Minibinder variants against the END3 EH domain

The target is the EH domain of actin cytoskeleton-regulatory complex protein END3 from Lodderomyces elongisporus.

Target sequence: DKSTYETIYQLKNDRFGRIRFDSLESLYATLRNVPKSEISSAWNLVNPKSFETIDKDQTIVFLHILNQRENGKRIPRGVPASLRATFSKE

Starting binder: MSRRDRRENRLARRLIRHAIKAVRTNQVNMARSLVKEVLAERGGASSPAARRTVEAAARVLDANPEAKRFSPTVARRLVRLLRRLLRLTA

Computed backbone of the complex, before any changes:
Amino acid sequence: DKSTYETIYQLKNDRFGRIRFDSLESLYATLRNVPKSEISSAWNLVNPKSFETIDKDQTIVFLHILNQRENGKRIPRGVPASLRATFSKE
Amino acid sequence: MSRRDRRENRLARRLIRHAIKAVRTNQVNMARSLVKEVLAERGGASSPAARRTVEAAARVLDANPEAKRFSPTVARRLVRLLRRLLRLTA
Repeated sequence: DKSTYETIYQLKNDRFGRIRFDSLESLYATLRNVPKSEISSAWNLVNPKSFETIDKDQTIVFLHILNQRENGKRIPRGVPASLRATFSKE
Repeated sequence: MSRRDRRENRLARRLIRHAIKAVRTNQVNMARSLVKEVLAERGGASSPAARRTVEAAARVLDANPEAKRFSPTVARRLVRLLRRLLRLTA
């Protein structure tokens, strides 16, 4: 699924490699099981310094979290090291 | 055609291929999100035939909104429609 998230990133970034929160609004509209507050929480989790934009690696993790939540999965303790290691090894 | 048009076409085609994989691997929510992204993207709905095809795929997905898995019949129909879409965006 990393390749899918990379494709979304390539479609949606501002051509300087940055993603704004509202750049993904069409994707948020497709989510049935992730309320807006959880989308915001996931954004803050991958963007703890609260920059206006995020980069490729942050986007990939963000989209993965949203997909897990859409499928009903809970992440018990934030962003697990195994998840970061999975995306970093690519 | 322009460099931008070629890039958008390549990314749209890649998204369609990811949607096919999502259908074949029973990722119902991922397949739905990707098909709806293709419908929203200019490249995936670039002709009346392509638009009708992606809209047909979206209708199949919306007909069973609570499904956790695709029946074999539904999966085959979705893959057929998405492969047609690839031909139309070639």

All structures and binding changes here are computed predictions, not laboratory measurements.

1. What happens when the binder's leucine 34 changes to methionine and glutamate 66 to isoleucine? In the parent, initially the starting binder, Leu34 rests against target Thr4 and Glu66 forms a salt bridge with target Arg32. Predicted affinity decreases sharply. No reliable pose emerges, though losing the charge pair may contribute.

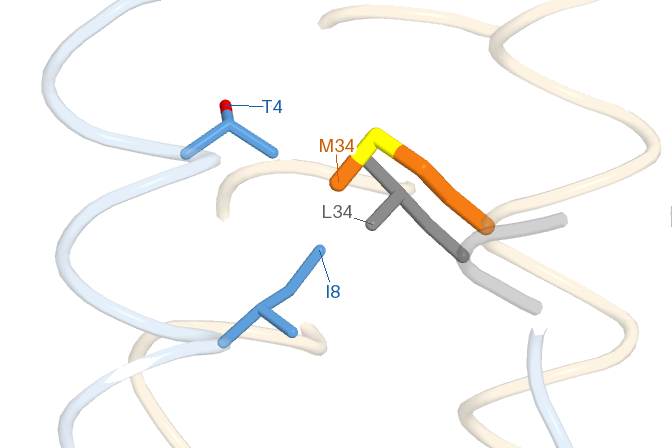
Leucine 34 to methionine near target Thr4 and Ile8, with the old side chain gray, the new orange and target residues blue. Each close-up shows one of several predicted models, with close polar atoms joined by dashes; the text counts only contacts that most of the models share.

2. What about histidine 18 to alanine with threonine 53 to valine? His18 touches target Ser3, Thr4 and Thr7, hydrogen bonding to both threonines, while Thr53 makes no lasting contact. The candidate is predicted to bind far more weakly. Ala18 touches only Thr4 and Val53 stays unengaged, so the lost histidine contacts probably matter most.

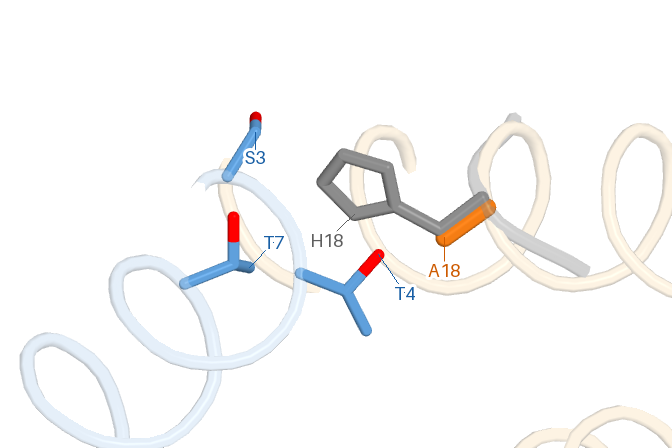
Histidine 18 to alanine beside target Ser3, Thr4 and Thr7.

3. How do arginine 4 to glutamine and leucine 15 to serine fare? Arg4 lies near the similarly charged target Arg15, and Leu15 meets target Thr7 and Leu11. The edits are predicted to impair binding severely. The pose is uncertain, but losing a hydrophobic contact may outweigh any relief from repulsion.

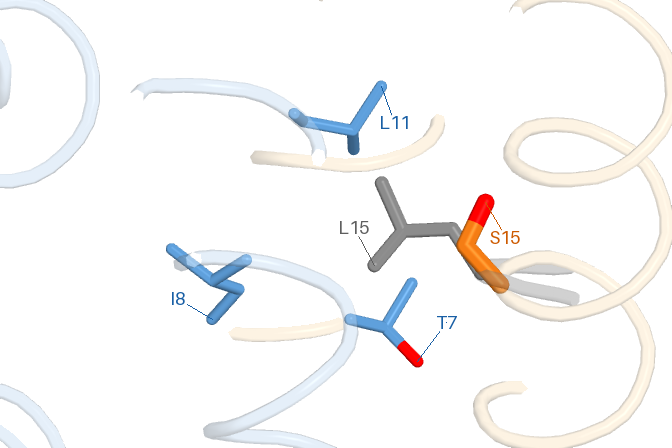
Leucine 15 to serine, overlaid on the parent's pose, with target Thr7, Ile8 and Leu11.

4. What if arginine 4 to glutamine accompanies leucine 34 to tyrosine? The old residues sit near target Arg15 and against target Thr4, respectively. By the model, this candidate is much less likely to bind. It cannot be placed reliably; tyrosine may be too bulky for this spot on the second helix.

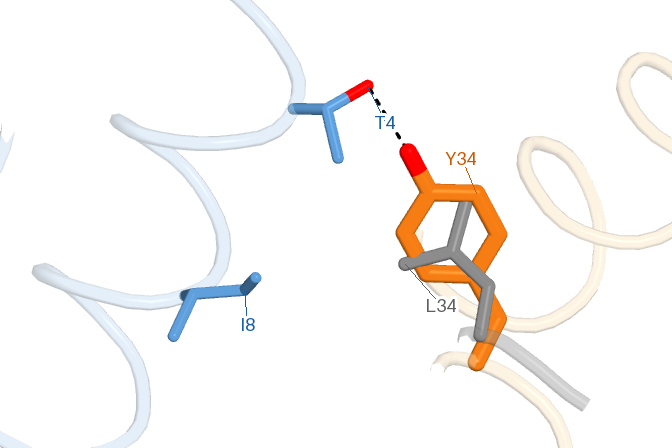
Leucine 34 to tyrosine near target Thr4 and Ile8.

5. What comes of glutamine 27 to histidine and asparagine 29 to histidine? Loop residue Gln27 grazes target Asp1, while Asn29 hydrogen bonds to target Asn71 and the Glu70 backbone. Predicted affinity decreases greatly. The model finds no convincing arrangement, perhaps because a ring cannot reproduce asparagine's bonding geometry.

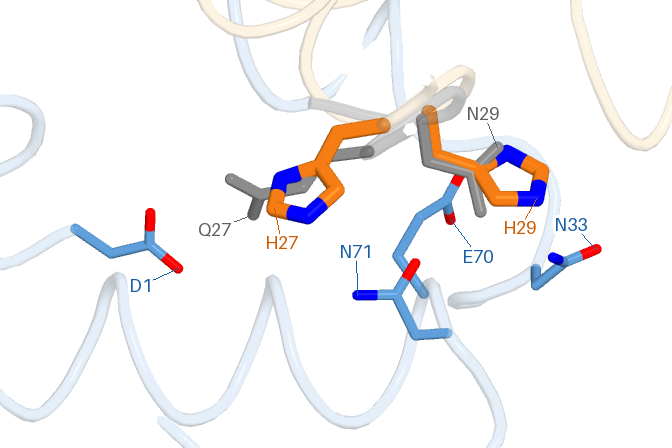
Glutamine 27 and asparagine 29 to histidine, with target Asp1, Asn33, Glu70 and Asn71.

6. How about arginine 7 to asparagine with glutamate 66 to tyrosine? Arg7 hydrogen bonds to target Gln10's side chain and backbone, and Glu66 pairs with target Arg32. The edits are predicted to diminish binding. Asn7 loses steady contact and Tyr66 only brushes Arg32, suggesting that reach, charge or both matter.

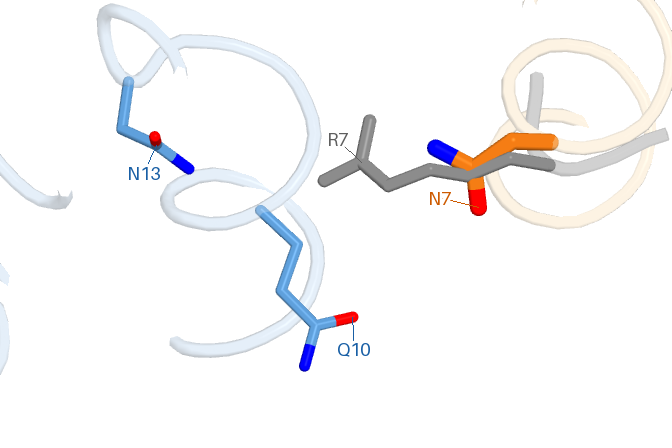
Arginine 7 to asparagine near target Gln10 and Asn13.

7. What follows from histidine 18 to phenylalanine and arginine 83 to glutamate? His18 bonds to target Thr4 and Thr7, whereas Arg83, on the fourth helix, has no regular target partner. Much weaker binding is predicted. There is no dependable pose, possibly because phenylalanine lacks histidine's hydrogen-bonding nitrogens.

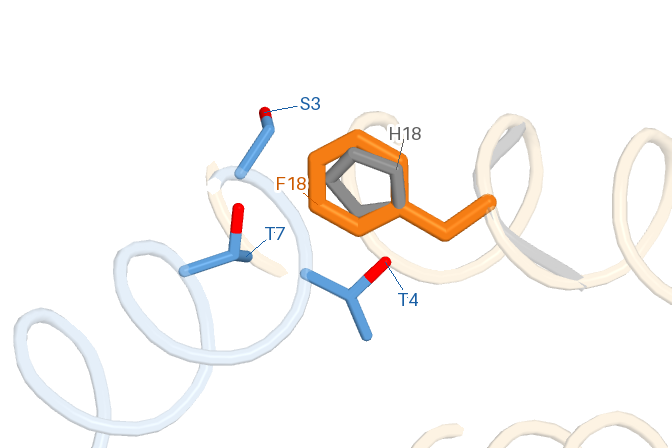
Histidine 18 to phenylalanine, overlaid on the parent's pose, with target Ser3, Thr4 and Thr7.

8. And histidine 18 to tyrosine with arginine 4 to glutamine? His18 sits against target Ser3, Thr4 and Thr7, and Arg4 near target Arg15. Predicted affinity decreases steeply, leaving the pose unresolved. Tyrosine can hydrogen bond, but may be too long for these small polar partners.

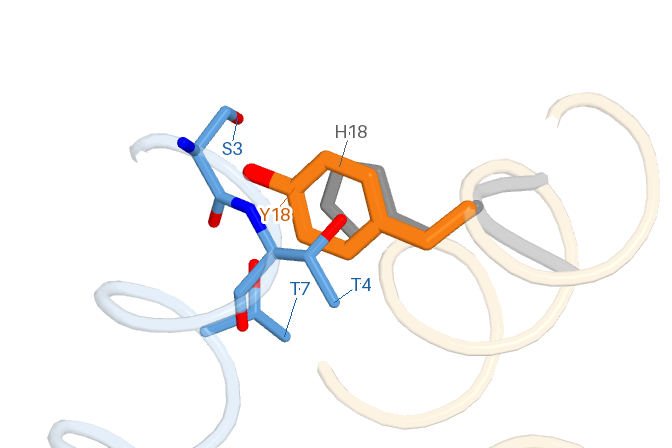
Histidine 18 to tyrosine, overlaid on the parent's pose, with target Ser3, Thr4 and Thr7.

9. What do leucine 15 to tryptophan and proline 65 to tyrosine do? Leu15 contacts target Thr7 and Leu11, and Pro65's backbone hydrogen bonds to target Arg32. They are predicted to impair binding greatly. Without a trustworthy pose, crowding by tryptophan and a loosened binder loop both remain plausible.

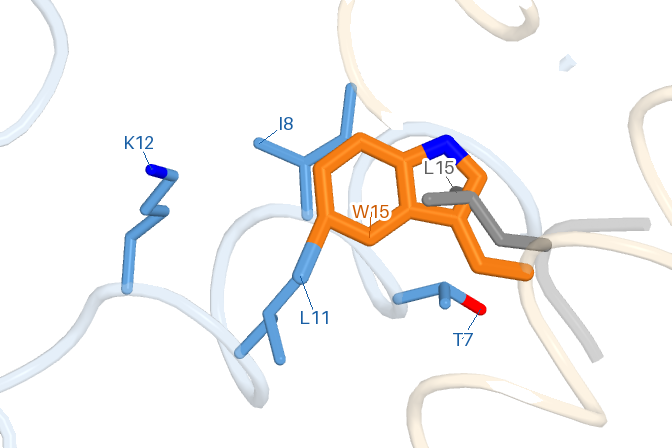
Leucine 15 to tryptophan among target Thr7, Ile8, Leu11 and Lys12.

10. What about glutamate 37 to threonine with serine 46 to tyrosine? Glu37 forms a salt bridge with target Lys12 and hydrogen bonds to target Ser26 and the Leu27 backbone; loop residue Ser46 has no steady contact. The candidate is predicted to bind more tightly and becomes the parent. Thr37 skims target Leu27 and Thr30, and Tyr46 remains unengaged. Binder Glu8 gains contact with target Leu11, while binder His18 trades its bond to target Thr7 for Ser3. Burying glutamate's charge may have cost more than its bonds repaid, though neither edit is tested alone.

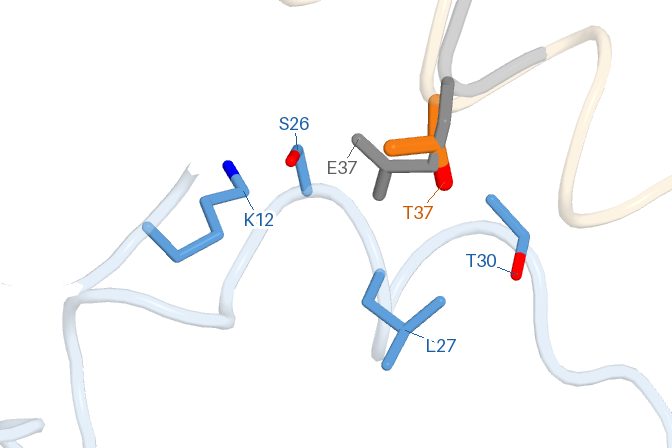
Glutamate 37 to threonine among target Lys12, Ser26, Leu27 and Thr30.

11. How do arginine 32 to aspartate and lysine 36 to methionine fare? Binder Arg32 lies against the target's own Arg32 and pairs with target Glu70, while Lys36 touches target Thr30. By the model, binding becomes far less likely. No clear pose results; aspartate may be repelled by Glu70.

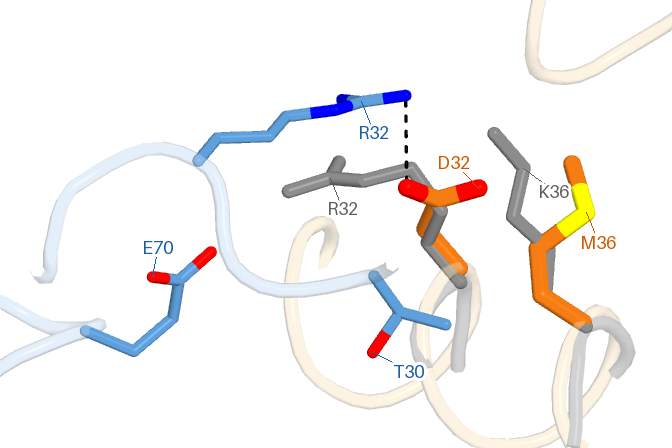
Arginine 32 to aspartate and lysine 36 to methionine, with target Thr30, Arg32 and Glu70.

12. What happens with leucine 11 to phenylalanine and leucine 15 to isoleucine? Both leucines, on the first helix, touch target Thr7, and binder Leu11 also meets target Gln10 and Leu11. Predicted affinity decreases sharply, and the placement is uncertain. Both replacements remain hydrophobic, so shape probably matters here.

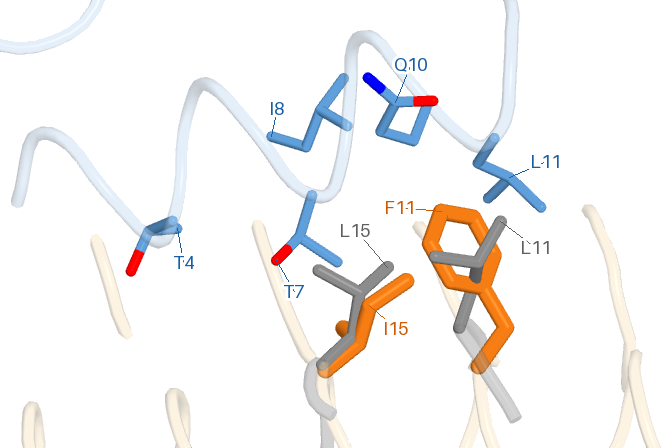
Leucine 11 to phenylalanine and leucine 15 to isoleucine, with target Thr7, Gln10 and Leu11.

13. What comes of threonine 37 to phenylalanine and proline 65 to alanine? Thr37 lightly contacts target Leu27 and Thr30, and Pro65 just reaches target Arg32. The edits are predicted to boost binding greatly, and both pass into the new parent. Phe37 nestles among target Ile8, Leu11, Lys12, Ser26 and Leu27, Ala65 settles against Arg32, and binder Leu15 gains Ile8. The ring probably fills a largely hydrophobic pocket, although alanine may share the credit.

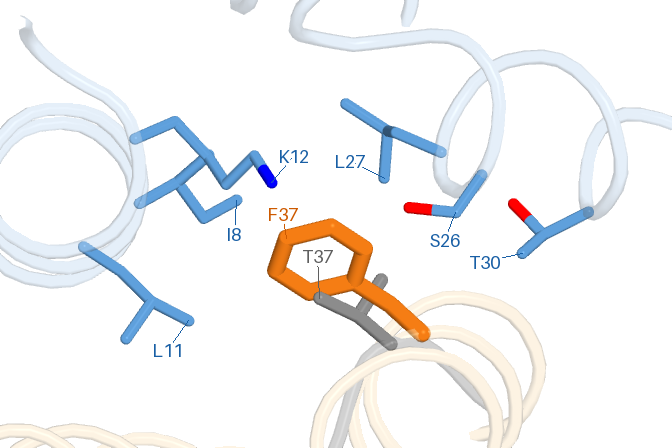
Threonine 37 to phenylalanine among target Ile8, Leu11, Lys12, Ser26 and Leu27.

14. How about leucine 11 to glutamine with leucine 15 to phenylalanine? Binder Leu11 covers target Thr7, Gln10 and Leu11, and Leu15 meets target Thr7 and Ile8. The candidate is predicted to bind much more weakly. Gln11 keeps only target Leu11, which Phe15 now also reaches, and binder Arg7 and Glu8 lose contacts. A polar residue beside a bulky ring may disturb the helix's fit.

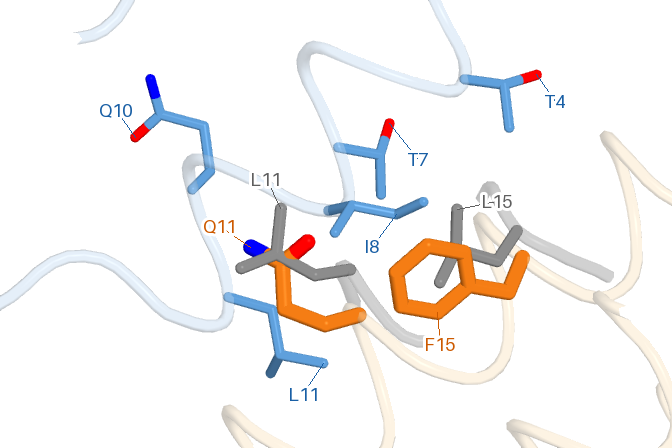
Leucine 11 to glutamine and leucine 15 to phenylalanine, with target Thr7, Ile8, Gln10 and Leu11.

15. What do arginine 32 to asparagine and lysine 36 to histidine do? The arginine contacts target Arg32 and Glu70, and the lysine target Thr30. Predicted affinity is essentially unchanged, so the parent stays. Asn32 grazes Thr30, and His36 rests against it. Losing the salt bridge may be offset by removing repulsion between the arginines.

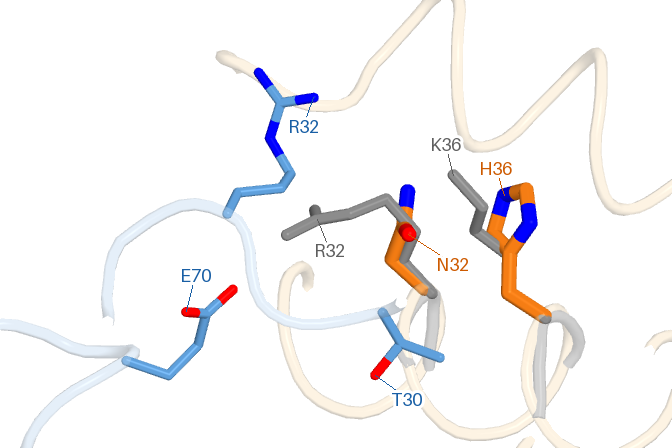
Arginine 32 to asparagine and lysine 36 to histidine, with target Thr30, Arg32 and Glu70.

16. What follows from leucine 11 to tyrosine and phenylalanine 37 to aspartate? The leucine touches target Thr7, Gln10 and Leu11, and Phe37 occupies the pocket. The edits are predicted to diminish binding drastically. The pose shifts, with Tyr11 hydrogen bonding to target Leu11's backbone and Asp37 engaging target Lys12 and Ser26. These polar contacts apparently cannot replace hydrophobic packing.

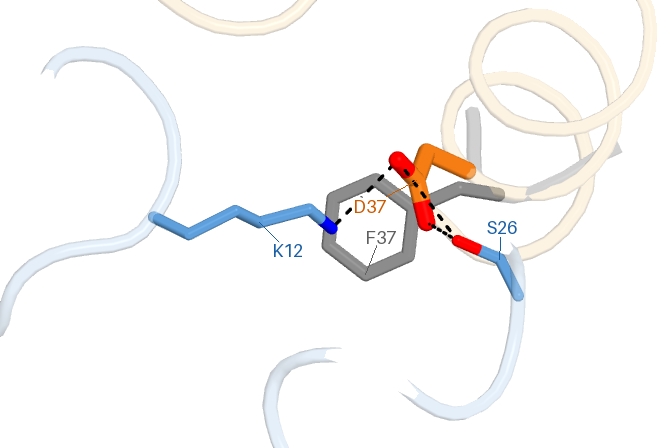
Phenylalanine 37 to aspartate near target Lys12 and Ser26, with the parent overlaid on the new pose.

17. What about leucine 34 to glutamate with phenylalanine 37 to valine? Leu34 touches target Thr4, while Phe37 spans the pocket between target Ile8 and Leu27. Predicted affinity decreases greatly. Glu34 keeps Thr4 and adds a hydrogen bond, but Val37 reaches only Leu27. Valine is probably too small, and the added charge may also hurt.

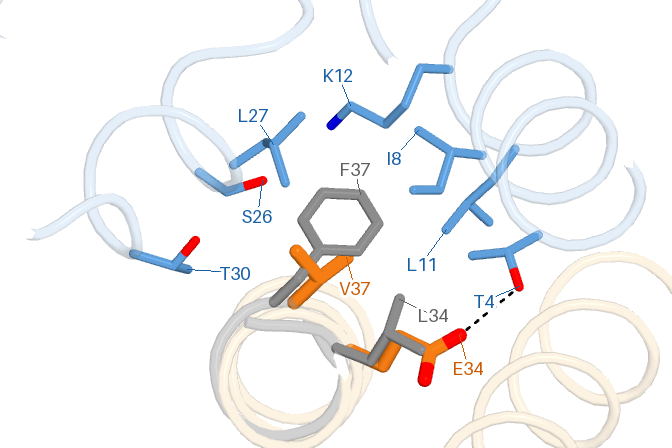
Leucine 34 to glutamate and phenylalanine 37 to valine, with target Thr4, Ile8, Leu11 and Leu27.

The best design is candidate 13, which carries Phe37, Tyr46 and Ala65 and is predicted to bind far more tightly than the starting binder.

Final sequence: MSRRDRRENRLARRLIRHAIKAVRTNQVNMARSLVKFVLAERGGAYSPAARRTVEAAARVLDANAEAKRFSPTVARRLVRLLRRLLRLTA

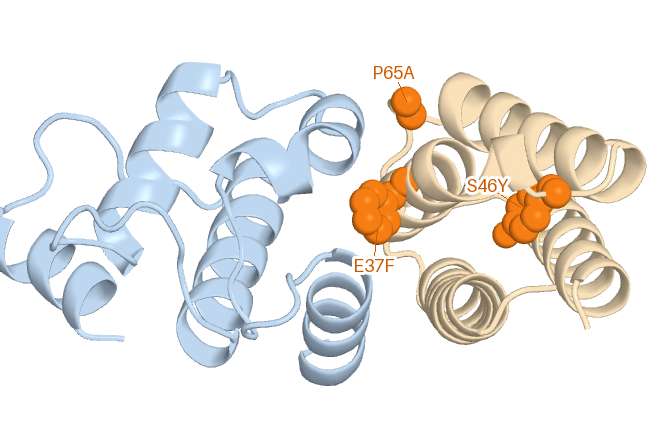
The final complex, with the target pale blue, the binder pale orange and side chains that differ from the start as orange spheres.

What does this target want from a binder? The predictions favor a large hydrophobic side chain, here phenylalanine, at binder position 37, facing target Ile8, Leu11 and Leu27. Around it, they favor leucines at binder positions 11, 15 and 34, and a compact hydrogen-bonding histidine at 18. The polar contacts of binder Arg7, Asn29 and Glu66, with target Gln10, Asn71 and Arg32 respectively, seem worth keeping, while binder positions 32 and 36 tolerate asparagine and histidine together.

Because the edits come in pairs, each preference is an inference. With that caution, the predictions argue against small or acidic residues at 37, aspartate at 32, alanine or larger rings at 18, and bulkier or polar replacements for the interface leucines.